Side-chain replacements in a minibinder against a fibronectin type III-like domain

The target was a fibronectin type III-like domain-containing protein from Thermotogales.

Target sequence: MEYRYYDTFGVEPLLEFGYGLSYKTFEYSNLNLEKDKEKIKVEFDVKNVGKISGKEIAQIYVKALKGKIDKPFQELKGFHKTKLLQPGELEHVNILIPINNLASFCNVGWVVEKGEYVIRIGASSRDIRLEGRVKI

Starting binder sequence: DEEELEREDENERQFRDLEDQLFDILIDIDDPEDYELAKKILKKMREYAKGDKYMKRYIKILEKLLDQ

Predicted structure:
Amino acid sequence: MEYRYYDTFGVEPLLEFGYGLSYKTFEYSNLNLEKDKEKIKVEFDVKNVGKISGKEIAQIYVKALKGKIDKPFQELKGFHKTKLLQPGELEHVNILIPINNLASFCNVGWVVEKGEYVIRIGASSRDIRLEGRVKI
Amino acid sequence: DEEELEREDENERQFRDLEDQLFDILIDIDDPEDYELAKKILKKMREYAKGDKYMKRYIKILEKLLDQ
């Protein structure tokens, strides 16, 4: 079968899903956000706190808090694939997000709205582990 | 319109399910078969992105990553 979870996540979870949660134990910590006029520097740590070595893809999503342009969809703005982390091993992640990537679509095209944005970091779009705010 | 919002929520949920599958593949992507599967998932994600400029921009970013 070449299709693992692609059409079956609506079924009852197996025991492997419970064990899968114990295998996918990464801790996100130490969020630091810096910005200049062109970029947001996003730094954080990813630590394997589980019992088995593994890789993690940390995903960064950005959300405008009070934008006037309608954007109902949360967008991935960056990600970082860790090395193979042994149990207890930590990797420091540094990602630069260009501010132009925060543009919203309106009548005149893509426009970067000034205001407060939430930087959301997690293992998926639906599993957010760290949040921080920046003003653009 | 409540019906339209529910349809859009379902469309986003399907897109996010495919997104999760894609990232599961990307963690250990190695074989040509993995790359072909990732491309198939992206193609299906495009179907859910119809009429949504943010989803289309997102998919272009993911496609560039697979072409490297």

All structures and binding outcomes described here were computed, and none was measured.

1. The R16E/I61V mutant was predicted to bind less strongly than the starting design, which remained the current lead. Binder Arg16, in helix 1, had lain against target Phe73, Ser125 and Arg126 and hydrogen-bonded to the Gln74 backbone, whereas binder Ile61 had no steady contact. The mutant could not be placed reliably on the target. Glutamate cannot donate arginine's hydrogen bond, a possible cause, although the pair alone did not separate the replacements.

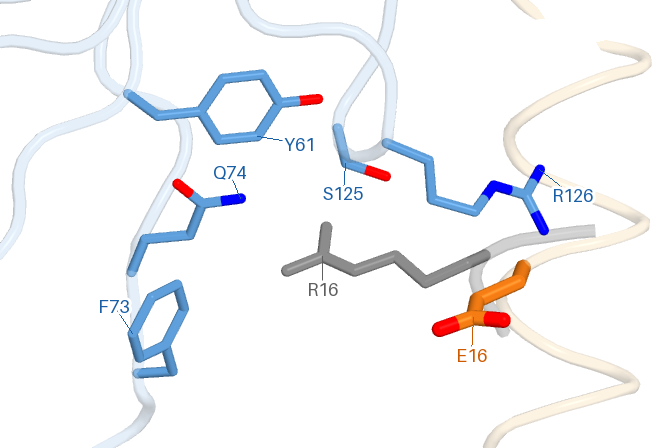
R16E beside target Phe73, Gln74, Ser125 and Arg126, with the old side chain gray, the new one orange and target residues blue. Here and below, any dashes link polar atoms that lie close in one sampled model; only those that persist from model to model count as bonds in the text.

2. In silico, the affinity of the D31S mutant was on par with that of the current lead, and the replacement was not kept. Neither side chain at this binder loop position made a lasting target contact, which probably explained the tolerance.

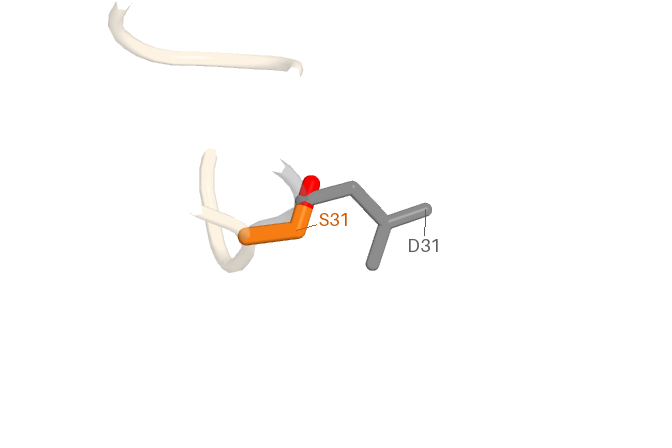
D31S, with no target residue near enough to be drawn.

3. E19K seemed to diminish predicted affinity and was discarded. In helix 1, binder Glu19 had hydrogen-bonded to target Tyr61 and Ser125. Lysine cannot accept bonds from these hydroxyls and also reverses the charge, but without a dependable model of the mutant complex either explanation remained an inference.

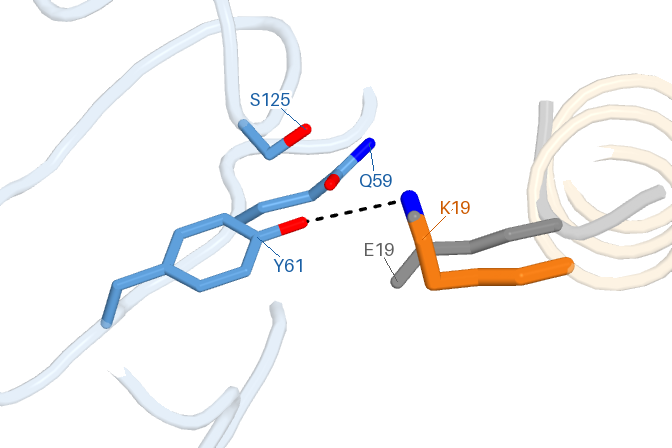
E19K with target Gln59, Tyr61 and Ser125.

4. After Y54S and R57H, the binder was expected to bind more loosely, and neither was retained. In helix 3, binder Tyr54 had nestled among target residues including Lys71, Glu75, Phe105 and Trp110, while binder Arg57 formed a salt bridge with target Glu75. No convincing binding mode emerged for the mutant. Shorter side chains may have failed to span this patch, but the loss could not be assigned to either alone.

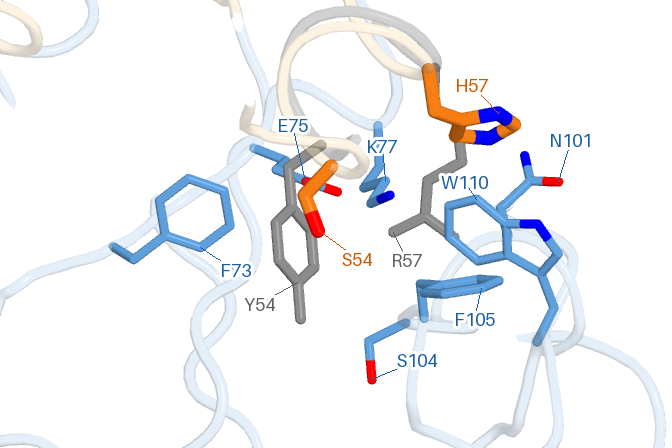
Y54S and R57H with target Glu75, Phe105 and Trp110.

5. When the I61V mutant was set against the current lead, its computed binding was indistinguishable, so the lead stood. Neither residue at this helix 3 position engaged the target steadily. This implicated R16E in the decline of the first mutant.

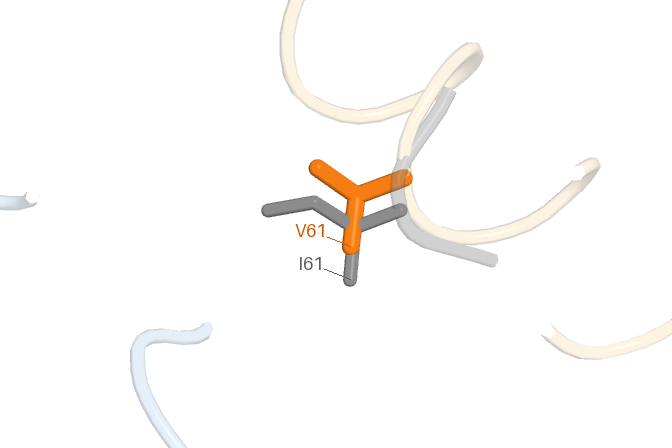
I61V, with no target residue within drawing distance.

6. With Y58E and I61V, the binder ranked above the current lead in predicted binding, and both replacements were carried forward. Binder Tyr58, in helix 3, had rested on target Phe73, Glu75 and Leu76. Glu58 kept the latter contacts at Glu75 and Leu76 and added a hydrogen bond to the target's Leu76 backbone, despite the like charge of Glu75. Binder Val61 now met target Leu76 and Phe79, and binder Leu62 also reached Leu76. Since I61V alone had been neutral, the gain appeared to require Y58E, perhaps because removing the ring let the helix settle against this hydrophobic surface.

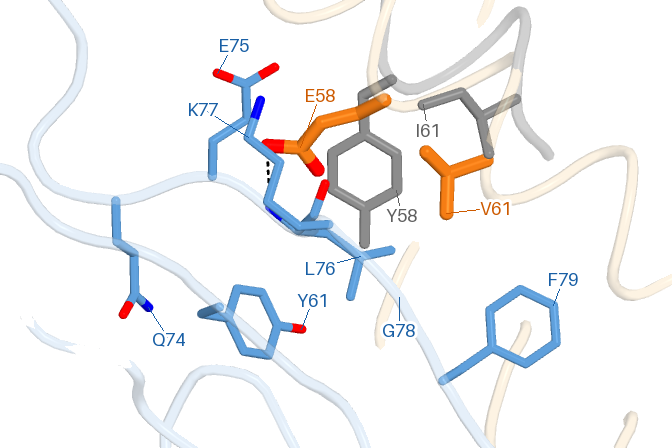
Y58E and I61V with target Glu75, Leu76 and Phe79.

7. The R57K mutant was modelled as binding less strongly than the current lead and was dropped. Lysine kept the positive charge in helix 3 and the contact with target Trp110, but lost the salt bridge to Glu75 and the hydrogen bond to the Ala103 backbone. Binder Asp20 also lost its salt bridge to target Arg126. Arginine's longer reach and branched head probably mattered beyond its charge.

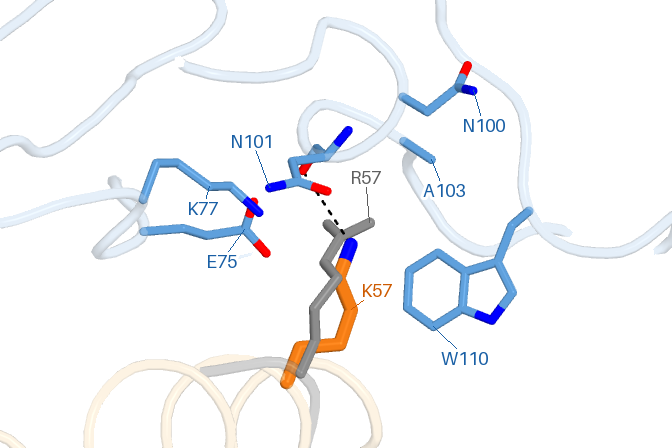
R57K with target Glu75, Asn101, Ala103 and Trp110.

8. The computed affinity of the Y54Q mutant declined relative to the current lead, so tyrosine stayed. Binder Tyr54 had hydrogen-bonded to the target backbone at Asp70 and Phe105 and fitted against Lys71, Pro72, Glu75, Ser104, Phe105 and Trp110. Glutamine retained only target Trp110, apparently giving up the ring's interactions without supplying new ones.

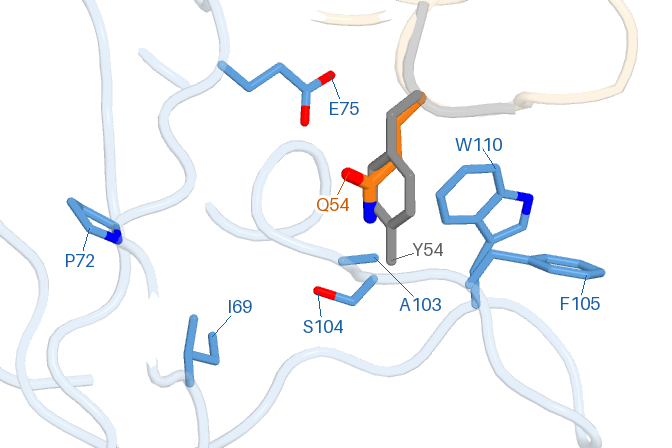
Y54Q with target Pro72, Glu75, Phe105 and Trp110.

9. E58K appeared to diminish predicted affinity greatly and was rejected. The mutant had no trustworthy bound arrangement. Lysine might have seemed a natural partner for target Glu75, but it cannot accept a hydrogen bond from the target's Leu76 backbone as glutamate can. The neighbouring charge was evidently a poor guide here.

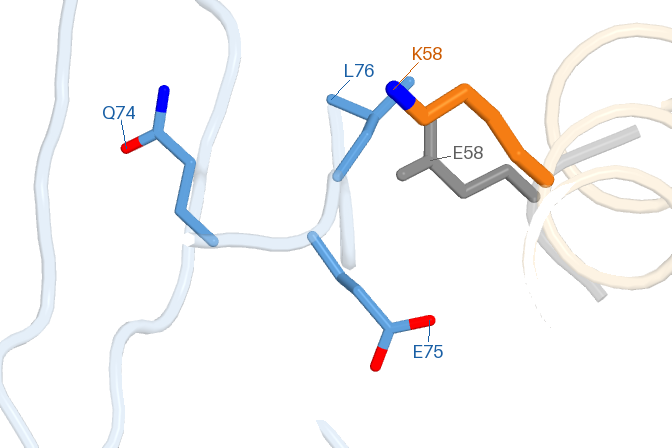
E58K with target Gln74, Glu75 and Leu76.

10. After L26Y, the binder was predicted to bind far more tightly, and this mutant became the current lead. Binder Leu26, in helix 1, had offered only a backbone hydrogen bond to target Lys81. Tyrosine preserved that bond and laid its side chain against target Ile57, Phe79 and Lys81. The larger ring presumably covered nonpolar strand surface that leucine had left unused, outweighing a lost hydrogen bond between binder Asp20 and target Ser125.

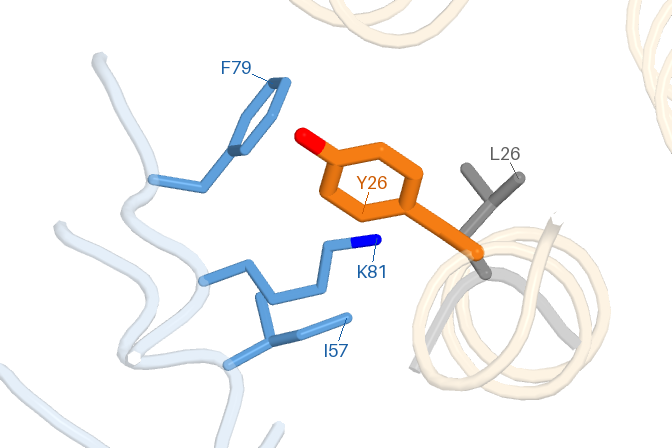
L26Y with target Ile57, Phe79 and Lys81.

11. Compared with the current lead, the F23V mutant showed inferior modelled binding and was set aside. Binder Phe23, in helix 1, had spanned target Ile57, Gln59, Leu76 and Phe79, whereas valine reached only Ile57. Binder Tyr26 also lost target Phe79. New contacts with that residue from binder Lys64 and Gln68 apparently did not make up for the missing ring.

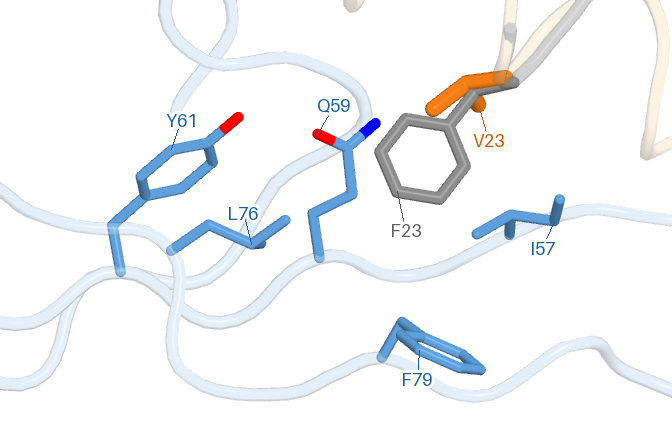
F23V with target Ile57, Gln59, Leu76 and Phe79.

12. With K64Q, the binder ranked alongside the current lead in predicted affinity, and the lead was unchanged. Both side chains at this helix 3 position only grazed target Phe79, consistent with a peripheral site where charge mattered little.

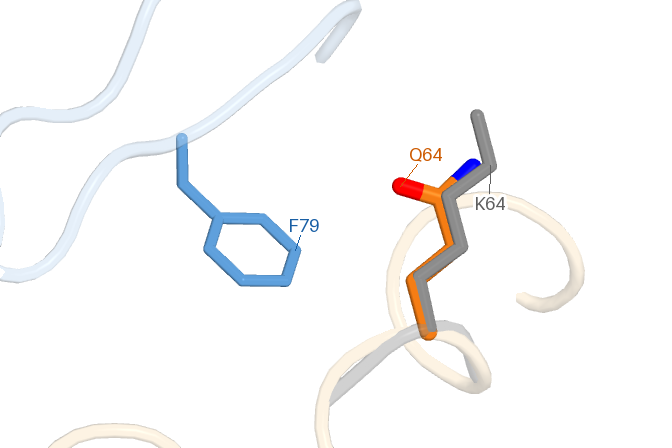
K64Q with target Phe79.

13. The Y54S/E58G mutant was predicted to bind about as strongly as the current lead and was not adopted. Binder Ser54 gave up the ring's broad packing but hydrogen-bonded to target Glu75, while binder Gly58 scarcely reached target Leu76. Binder Glu12 and Arg16 gained contacts with target Phe73. A compensating shift was plausible, though the contacts did not fully explain such tolerance. Tyr54 and Glu58 were thus dispensable in this particular combination.

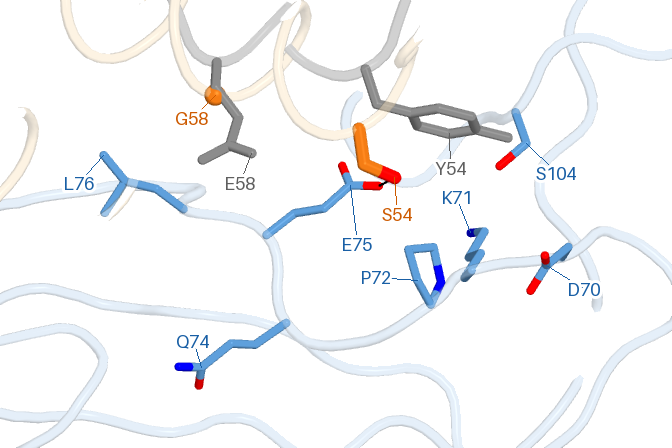
Y54S and E58G with target Lys71, Pro72, Glu75 and Leu76.

14. In silico, the affinity of the R13L/E58S mutant fell sharply relative to the current lead, and both replacements were discarded. In helix 1, binder Arg13 had only brushed target Arg126, to which Leu13 made a backbone hydrogen bond. Binder Ser58 lost the bond to the target's Leu76 backbone and most of its packing. Because glycine had been tolerated there alongside Y54S, that loss was an incomplete explanation, and neither replacement could be singled out.

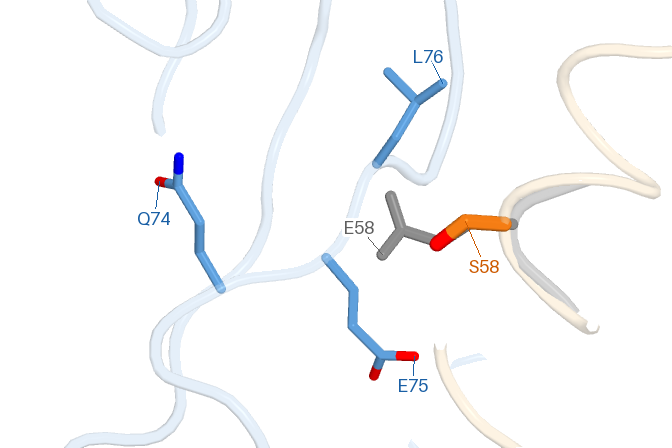
E58S with target Gln74, Glu75 and Leu76.

15. F23N seemed to weaken computed affinity severely and was not kept. No reliable complex was obtained. Asparagine is smaller and more polar than the ring that had covered target Ile57, Leu76 and Phe79. Together with the milder decline for valine, this suggested that binder position 23 needed both bulk and hydrophobicity.

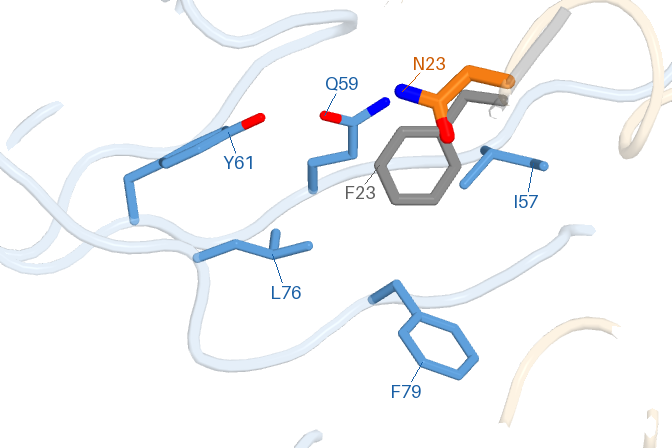
F23N with target Ile57, Gln59, Leu76 and Phe79.

16. After D20P and I27A, the binder was expected to bind much more loosely, so the lead stood. Binder Pro20 lost the aspartate's salt bridge to target Arg126. Binder Ile27 had touched target Lys55, Glu56 and Ile57, of which alanine kept only Ile57, and binder Tyr26 lost target Phe79. Proline may also have distorted helix 1, which carried both replacements, but their effects were not separated.

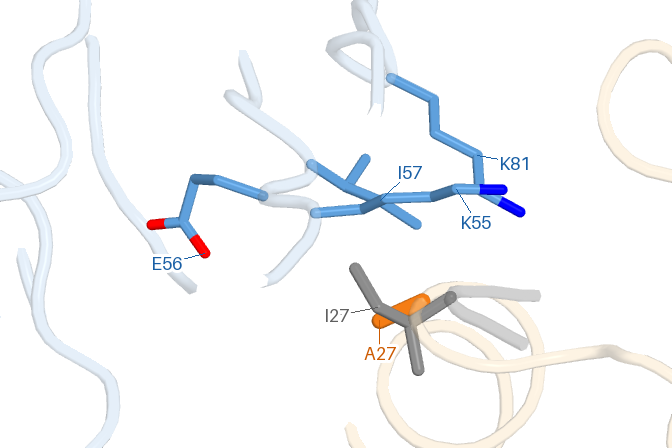
I27A with target Lys55, Glu56 and Ile57.

17. Set against the current lead, the Y26I/V61N mutant had far inferior predicted binding and was rejected. Binder Ile26 kept target Ile57 and the backbone bond to Lys81, but no longer lay against Phe79 or Lys81. Binder Val61 had contacted target Leu76, Lys77 and Phe79, whereas asparagine merely skimmed target Asn101. Both replacements withdrew nonpolar packing around target Phe79, and either could have contributed.

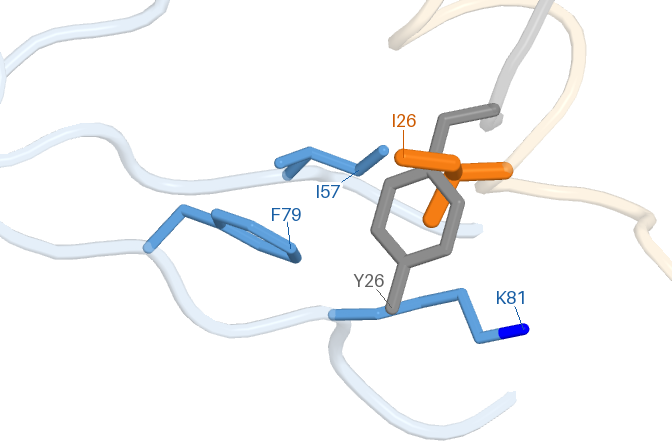
Y26I with target Ile57, Phe79 and Lys81.

The best design overall was mutant 10, carrying L26Y, Y58E and I61V. It was predicted to bind far better than the starting design, with a confidently modelled interface.

Final binder sequence: DEEELEREDENERQFRDLEDQLFDIYIDIDDPEDYELAKKILKKMREYAKGDKYMKREIKVLEKLLDQ

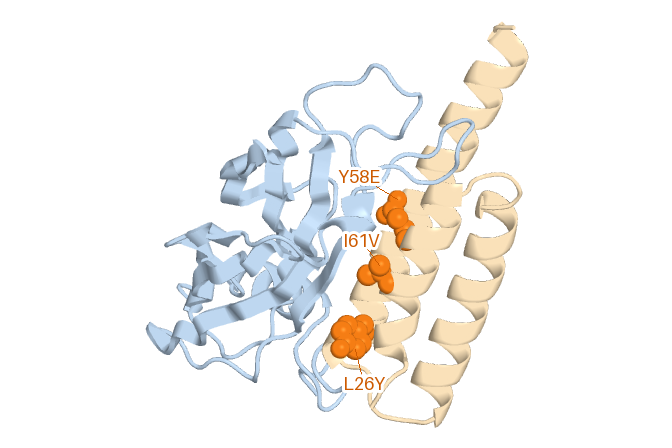
The final complex, with the target pale blue, the binder pale orange and the side chains changed by L26Y, Y58E and I61V as orange spheres.

Taken together, the predictions favored covering the target's strand surface at Ile57, Leu76 and Phe79 with aromatic residues at binder positions 23 and 26, supported by aliphatic side chains at 27, 61, 62 and 65. Around this core, they favored binder Arg16 at the target's Gln74 backbone, binder Glu19 at target Tyr61, and arginine rather than lysine at binder position 57 to reach target Glu75. Binder Asp17 and Asp20 paired with target Arg126, although neither was tested alone. Binder Tyr54 beside target Trp110 and binder Glu58 at the target's Leu76 backbone served well, though serine and glycine together did comparably. The predictions disfavored small or polar residues at 23, charge reversal at 19, 58 and probably 16, and glutamine at 54. On the evidence of paired replacements only, they also argued against proline in helix 1 and reduced nonpolar packing at 27 and 61.